The target is a YdhG-like domain-containing protein: MNNQVTEYIENAPIEQKEMMKIIRELIHQNVPNLIEEFKWNRPVFKTTKDFAYFQVNKNYLTLGFSMDIDKIIDPKNKLEGTGKTMRHIKLKHTTEIDRTELKTWFLAITNN

The starting nanobody: EVQLVESGGGLVQAGESLRLSCAASGSLAVVLGMGWYRQPPGKQREGVAAILIGGSLQYAESVKGRFAISKANAKNTVYLQMNSLRPEDTAVYYCKVLLRRRGYWGQGTQVTVSS

The two are predicted to dock like this:
């Protein structure tokens, strides 16, 4: 666990804090050899390459991904972004966290 | 390699039903998800439904309650039952299979819903 990432999470507004705690735990459960970094003033998660990040906003959490969209499945059309390699979702409440969906995405983008 | 064979598309009138199928074969390892996307005329490809790891079913909001996804045991075949079809459901429907290493797409099957 990276202390700067923990501090970032603990200083966030209550809803974003709880969402980041849930998602951080989910990443650790499903991504072996995970490294947490703090760079660009935000938490970044990596293995050999960066694959996810958090960005706290006033009223929502951005969960960002470095992913090839053809290597994921997003039947609810939640992923936003226009680039080839970067997508994100915006979360307002912990009830919007779909653990099976996120597990599927983390497994797909980190298992090469 | 993985091959996807789609079937079941066609021309129907609004309110009718269709059932799509997609059989996946080849070098199948751990399947993370199987499902359907569609591309309406002049629009970007969008998700429709999927079965994720652990059997979780997911649907786009626009099809919830009308479409049902299911999977045949032992055949790696996924089905999309499309009920109460509307003209806006007109699209090329693509099967997608997600493995741990990559995703695979079918070639698509046309569904056309006339009013």
């Amino acid at each position: 666990m990276n202390n700067q990432v923990t501090e970032y999470i603990e200083n966030a507004p209550i809803e974003q804090k709880e969402m980041m705690k849930i998602i951080r735990e989910l990443i650790h459960q499903n991504v072996p050899n995970l490294i947490e970094e703090f760079k660009w003033n935000r938490p970044v998660f990596k293995t050999t390459k960066d694959f996810a990040y958090f960005q706290v906003n006033k009223n929502y959490l951005t969960l960002g991904f470095s992913m090839d969209i053809d290597k994921i499945i997003d039947p609810k059309n939640k992923l936003e972004g226009t680039g080839k390699t970067m997508r994100h979702i915006k979360l307002k409440h912990t009830t919007e966290i779909d653990r099976t969906e996120l597990k599927t995405w983390f497994l797909a983008i980190t298992n090469n | 390699e993985v091959q996807l064979v789609e079937s079941g598309g066609g021309l129907v009138q609004a309110g009718e039903s269709l059932r799509l199928s997609c059989a996946a074969s080849g070098s199948l390892a751990v399947v993370l998800g199987m499902g359907w996307y569609r591309q309406p005329p002049g629009k970007q490809r969008e998700g429709v439904a999927a079965i994720l790891i652990g059997g979780s079913l997911q649907y786009a909001e626009s099809v919830k309650g009308r479409f049902a996804i299911s999977k045949a045991n032992a055949k790696n075949t996924v089905y999309l039952q499309m009920n109460s079809l509307r003209p806006e459901d007109t699209a090329v429907y693509y099967c997608k299979v997600l493995l741990r290493r990559r995703g695979y797409w079918g070639q698509g099957t046309q569904v056309t819903v006339s009013s």

All structures and outcomes here are computed predictions, judged at the binding interface, and none is measured.

Q: The starting design is the first reference. Its Ala50, in CDR2, rests against target Ile73 and Pro75. Does predicted binding get worse or better with Ala50→Val?

A: Far worse, most likely. No reliable binding pose emerges, which suggests that this spot has no room for valine's two extra methyl groups. Ala50 stays.

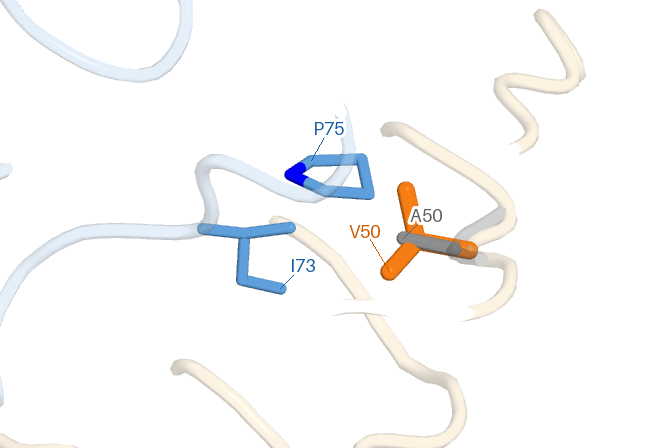
Ala50→Val beside target Ile73 and Pro75, with the old side chain gray, the new one orange and target residues blue. Throughout, dashed lines are the polar contacts of just the one model drawn; the text goes by what most predictions agree on, which may be fewer bonds.

Q: Leu32, in CDR1, touches Leu107 and Ala108 on a target helix. Is Leu32→Gln expected to enhance or reduce affinity?

A: Expected to reduce it sharply, so it is dropped. The binder can no longer be placed with confidence, perhaps because a polar amide covers this hydrophobic patch poorly.

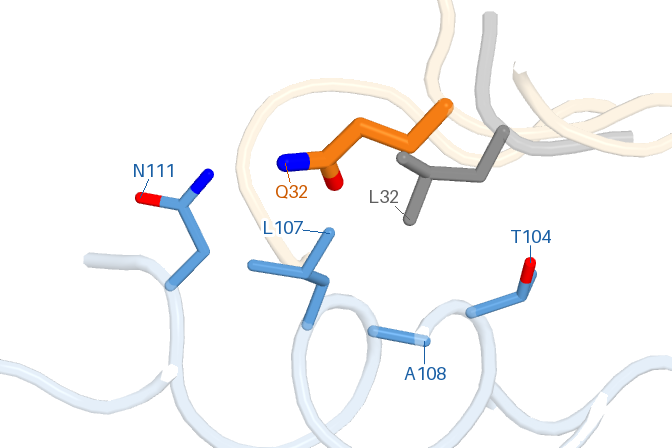
Leu32→Gln with target Thr104, Leu107, Ala108 and Asn111.

Q: Leu98, in CDR3, lies against target Lys71, Ile72, Ile73 and Ala108. Quick check on Leu98→Ile: gain, loss, or wash?

A: A predicted gain, and the new reference. Isoleucine keeps all these contacts except Ala108. Branching nearer the backbone may fit better, though the contacts alone do not explain the gain.

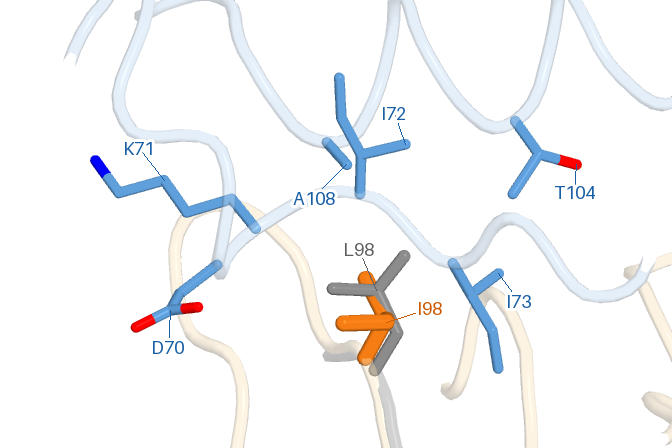
Leu98→Ile with target Lys71, Ile72, Ile73 and Ala108.

Q: The binder's Ile98 now meets target Lys71, Ile72 and Ile73. Is modelled binding worse or better with Ile98→Glu?

A: Much worse, so Ile98 stays. Glutamate still reaches Lys71 and Ile73 but not Ile72, whose backbone also loses a hydrogen bond from binder Lys96. Partly burying a charge probably costs more than new contacts elsewhere repay.

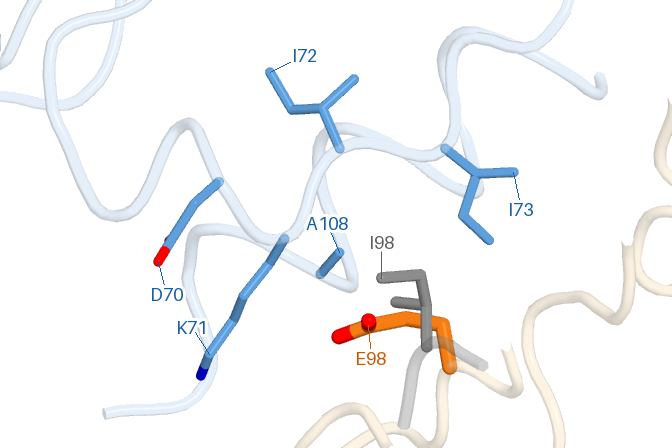
Ile98→Glu with target Lys71, Ile72 and Ile73.

Q: Ala29, in CDR1, makes no steady contact, while Gln58, in CDR2, touches target Pro75 and Lys76 and hydrogen-bonds to Asp98. Should Ala29→Leu/Gln58→Met raise or lower affinity?

A: Neither is expected, and the reference stands. Leu29 finds no steady partner. Met58 trades the hydrogen bond for packing against target Glu101, and contacts gained and lost elsewhere may also cancel.

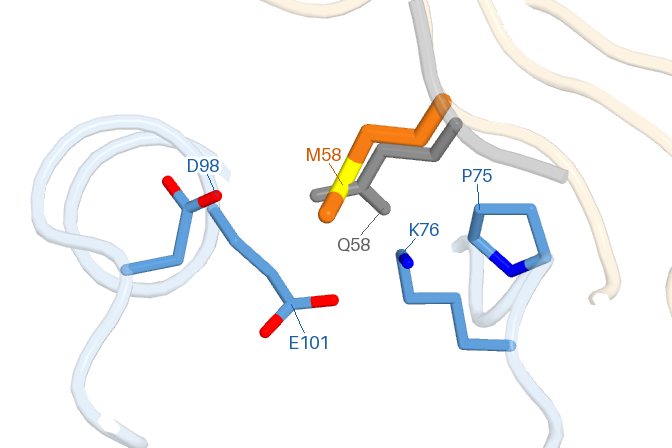
Gln58→Met with target Pro75, Lys76, Asp98 and Glu101.

Q: Tyr59, in CDR2, only grazes target Pro75 and Lys76. Is Tyr59→Phe a gain, a loss, or a wash?

A: A predicted wash, and not kept. Phenylalanine is just as peripheral, so the hydroxyl seems to contribute little.

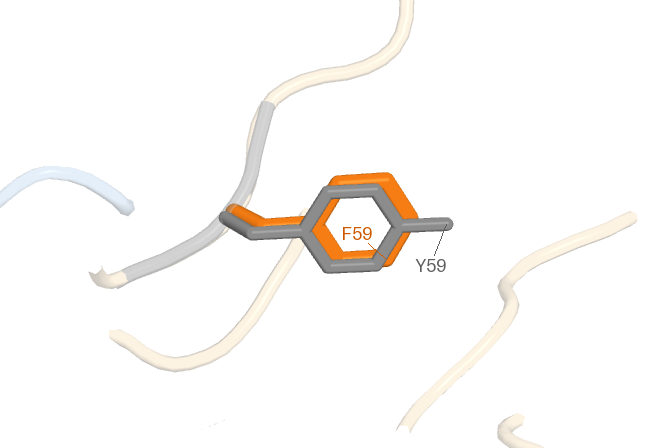
Tyr59→Phe, with no target residue near enough to draw.

Q: In CDR2, Ile53 leans on target Lys103, and Ser56 brushes target Thr100. Does Ile53→Val/Ser56→Tyr make predicted binding worse or better?

A: Better, most likely, and both mutations join the reference. Val53 touches target Lys103 and Thr104, while Tyr56 lies against target Asp98 and Thr100 and hydrogen-bonds to Asp98. Broader coverage of this surface may explain the gain, but neither mutation can be credited alone.

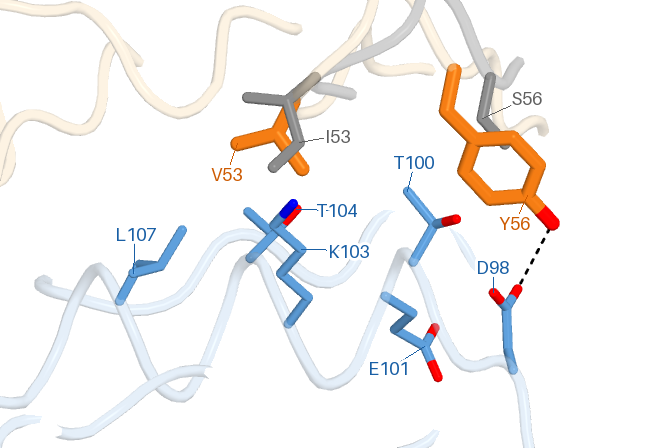
Ile53→Val/Ser56→Tyr with target Asp98, Thr100, Lys103 and Thr104.

Q: The binder's Leu32 still sits on target Leu107 and Ala108. Is Leu32→Tyr expected to be affinity-enhancing or affinity-reducing?

A: Expected to be enhancing, and it is carried forward. Tyr32 keeps both contacts and adds target Asn111. Unlike glutamine, it offers a broad ring, which plausibly covers the hydrophobic patch while reaching its polar edge.

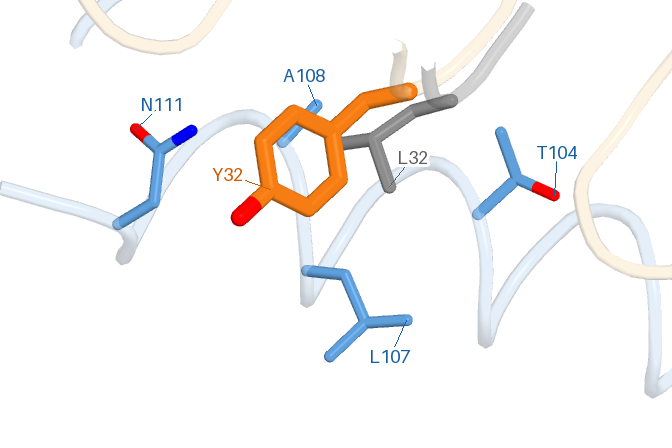
Leu32→Tyr with target Leu107, Ala108 and Asn111.

Q: The binder's Val53 touches target Lys103 and Thr104, and its backbone hydrogen-bonds to Thr104. What of Val53→Tyr: gain, loss, or wash?

A: A computed wash, so Val53 remains. Tyrosine preserves these interactions and also reaches target Leu107, but the extra bulk apparently buys little.

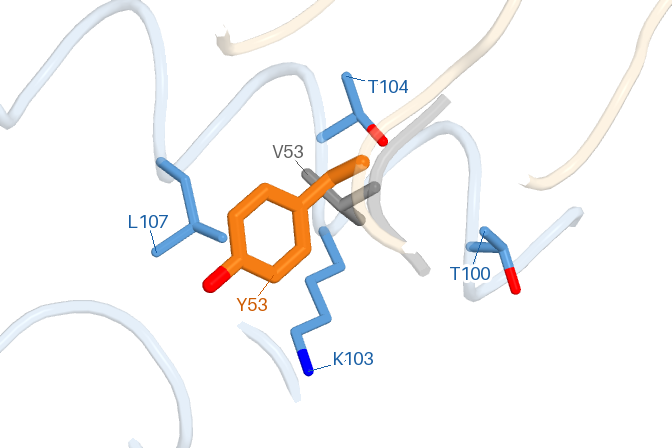
Val53→Tyr with target Lys103, Thr104 and Leu107.

Q: In CDR3, Leu99 skims target Lys71, while Arg100 makes a backbone hydrogen bond to that lysine and touches target Asn112. Is predicted binding worse or better with Leu99→Asp/Arg100→Ser?

A: Most likely neither, and the reference is unchanged. Asp99 hardly engages the target. Ser100 loses Asn112 but keeps the backbone bond, which may be why the swap is tolerated.

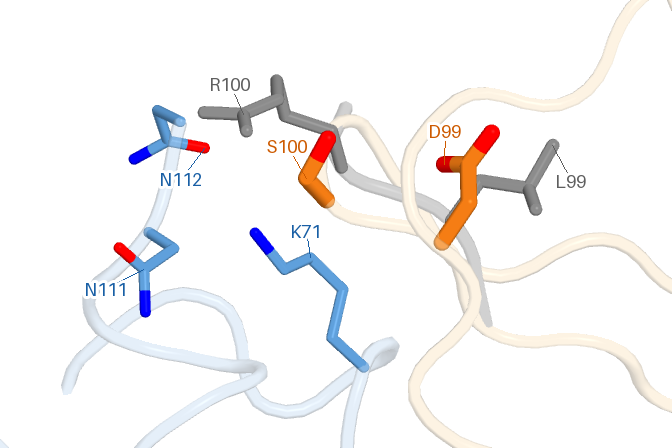
Leu99→Asp/Arg100→Ser with target Lys71, Asn111 and Asn112.

Q: The binder's Tyr32 covers target Leu107, Ala108 and Asn111, and Arg101, in CDR3, scarcely reaches target Lys71. Should Tyr32→Leu/Arg101→Asp enhance or reduce affinity?

A: A reduction is expected, and the pair is discarded. Leu32 holds only Ala108, and Asp101 stays marginal. Given the earlier trial of Leu32→Tyr, losing the ring is the likelier cause, though the charge reversal may contribute.

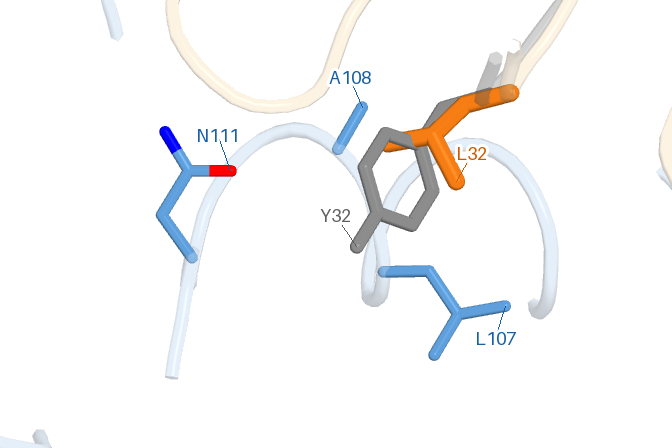
Tyr32→Leu with target Leu107, Ala108 and Asn111.

Q: Gly55, in CDR2, has no lasting contact, and Ile98, in CDR3, now rests only on target Lys71. Quick check on Gly55→Asp/Ile98→Val: gain, loss, or wash?

A: A predicted gain, and both enter the reference. Asp55 stays free of steady contacts and Val98 keeps Lys71, so neither site explains the result. Elsewhere, binder Tyr56 regains packing and a hydrogen bond with target Asp98, lost when Tyr32 arrived, which may help.

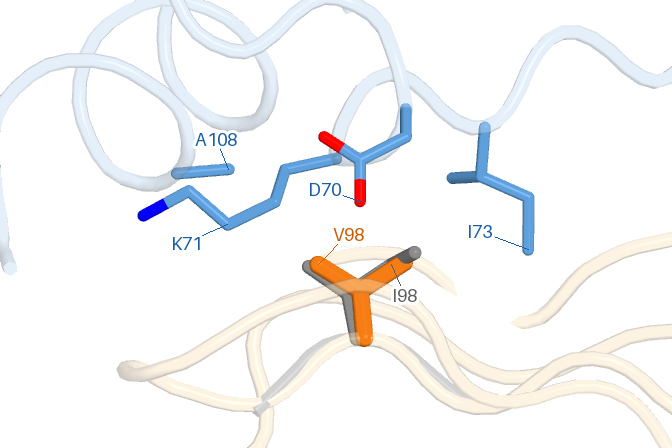
Ile98→Val with target Asp70, Lys71, Ile73 and Ala108.

Q: In CDR3, Arg102 grazes target Asp70 and Lys71, and the backbone of Gly103 hydrogen-bonds to that aspartate. Does modelled binding get worse or better with Arg102→Leu/Gly103→Arg?

A: Worse, most likely, so neither is kept. Leu102 only brushes Lys71. Arg103 packs against Lys71 and forms a salt bridge with Asp70, but the backbone bond disappears. The salt bridge may be a poor substitute, although this trial cannot separate the two mutations.

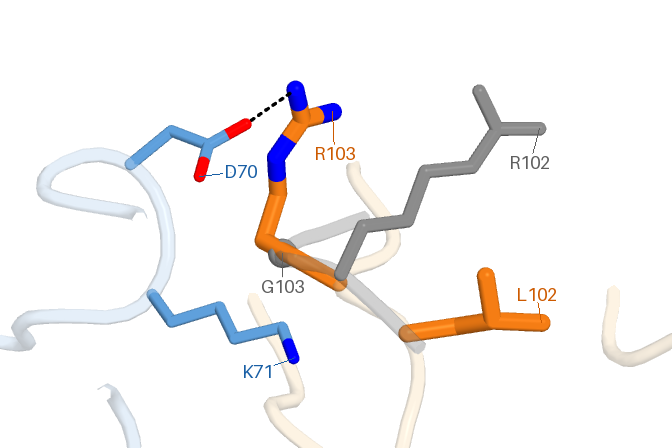
Arg102→Leu/Gly103→Arg with target Asp70 and Lys71.

Q: Gly35, in CDR1, lightly touches target Ile73, and binder Gly103 has its backbone bond to target Asp70. Is Gly35→Tyr/Gly103→Arg expected to raise or lower affinity?

A: Expected to lower it greatly, and both glycines stay. No convincing complex is predicted. Arg103 still allowed a pose in the previous trial, so crowding by Tyr35 is a reasonable but unproven suspect.

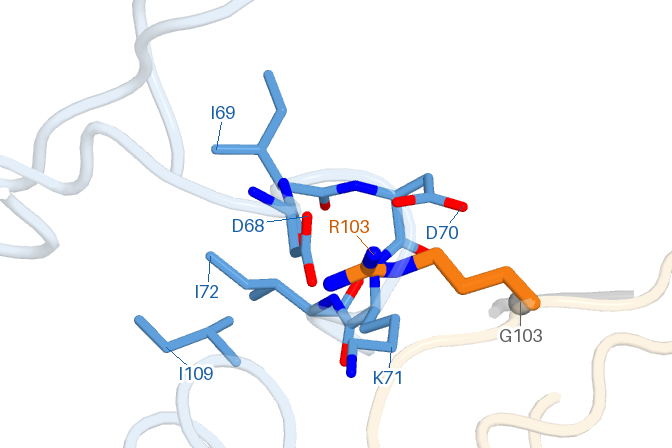
Gly103→Arg, laid onto the earlier design's pose, with target residues including Asp70, Lys71 and Ile72.

Q: The binder's Gln58 touches target Pro75 and Lys76 and now hydrogen-bonds to Asp98 and Glu101. Its Arg100 meets target Lys71 and Asn112. Is Gln58→Met/Arg100→Ser a gain, a loss, or a wash?

A: A predicted wash, leaving the reference as it is. Met58 lies against Pro75, Lys76 and Glu101, and Ser100 retains the backbone bond to Lys71. Added packing may offset glutamine's lost hydrogen bonds.

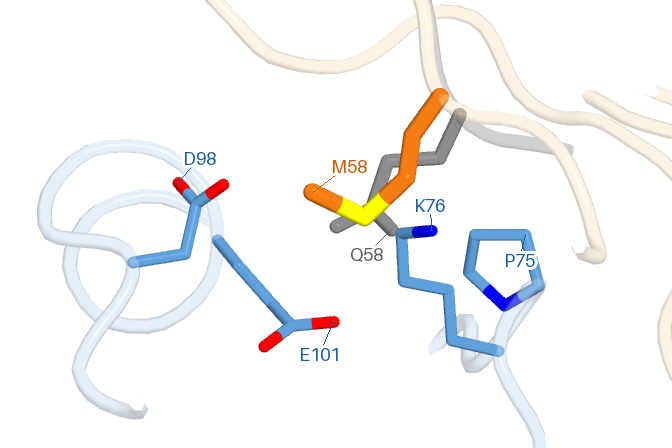
Gln58→Met with target Pro75, Lys76, Asp98 and Glu101.

Q: Leu52, in CDR2, presses against Glu101 and Thr104 on the target helix. Is predicted binding worse or better with Leu52→Val?

A: Worse, most likely, so Leu52 stays. Valine reaches only Thr104, and the binder's neighbouring Val53 loses both its contact with target Lys103 and its backbone bond to Thr104. The shorter side chain probably seats the loop less well.

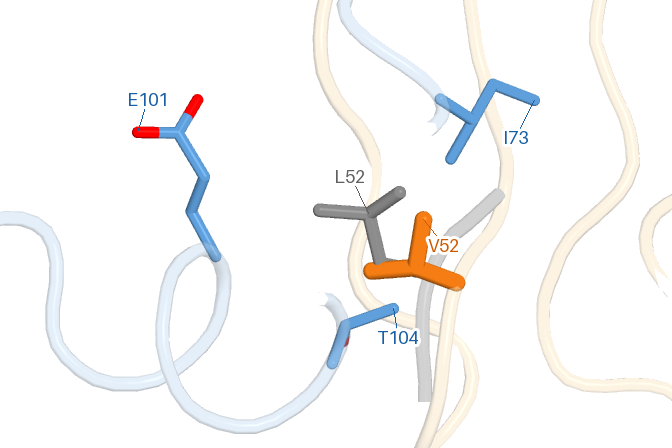
Leu52→Val with target Ile73, Glu101 and Thr104.

Q: The binder's Tyr59 remains at the fringe of target Pro75 and Lys76. Should Tyr59→Ser enhance or reduce affinity?

A: It is expected to do neither, and is not adopted. Serine makes the same glancing contact, suggesting that the ring matters little to the interface.

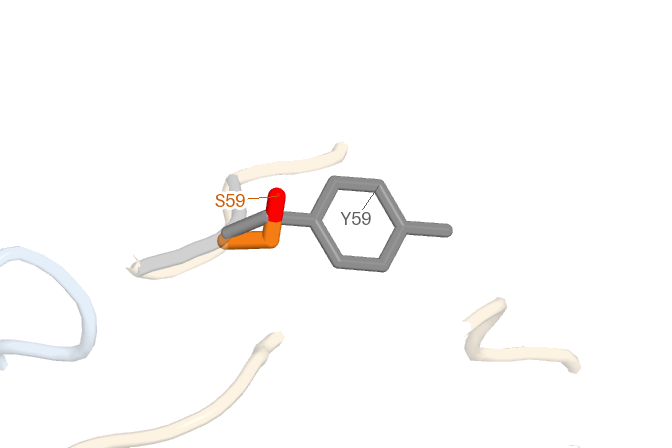
Tyr59→Ser, with no target residue close enough to show.

Q: The binder's Gly103 still hydrogen-bonds through its backbone to target Asp70. Quick check on Gly103→His: gain, loss, or wash?

A: A predicted loss, so glycine stays. Histidine touches Asp70 but, like arginine, forfeits the backbone bond. A bulky side chain here seems to prevent the close approach that glycine allows.

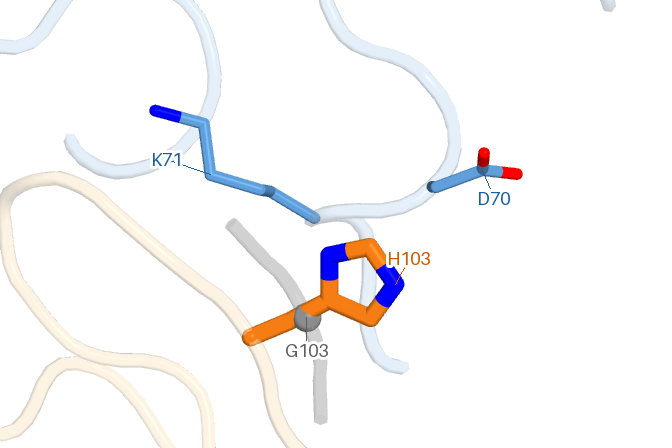
Gly103→His with target Asp70 and Lys71.

The best design overall carries Leu32→Tyr/Ile53→Val/Gly55→Asp/Ser56→Tyr/Leu98→Val. It has a confidently modelled interface and is predicted to bind far better than the starting nanobody.

Its sequence: EVQLVESGGGLVQAGESLRLSCAASGSLAVVYGMGWYRQPPGKQREGVAAILVGDYLQYAESVKGRFAISKANAKNTVYLQMNSLRPEDTAVYYCKVVLRRRGYWGQGTQVTVSS

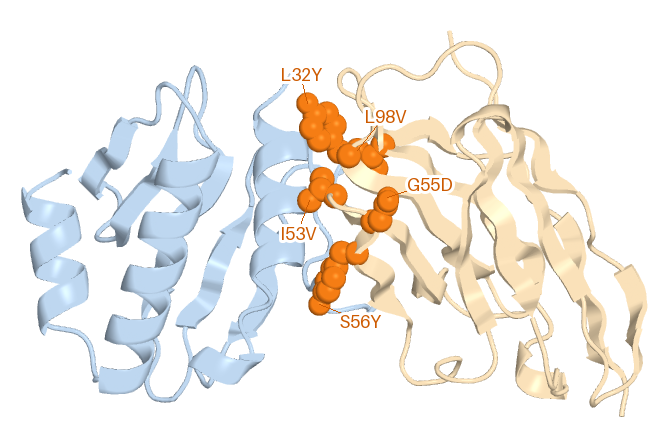
The whole final complex, with the target pale blue, the binder pale orange and side chains that differ from the start as orange spheres.

Against the target's helix, the predictions favor an aromatic ring at binder position 32, covering target Leu107 and Ala108, and leucine's reach at 52. Alongside these they favor binder Val53 together with Tyr56, whose side chain engages target Asp98 and Thr100.

Along the target loop from Asp70 to Asn77, they favor small binder residues: alanine at 50, glycine at 103 and probably glycine at 35. Position 98 does best with a hydrophobic side chain branched near the backbone, either isoleucine or valine, the latter tested only with Asp55. Binder Tyr37, Gly47 and Lys96 also hydrogen-bond to this loop, though no trial tests them. Positions 58, 59, 99 and 100 tolerate the substitutions tried.

The predictions argue against glutamine at binder position 32, a negative charge at 98, a shorter side chain at 52, and added bulk at 50, 103 or, less certainly, 35.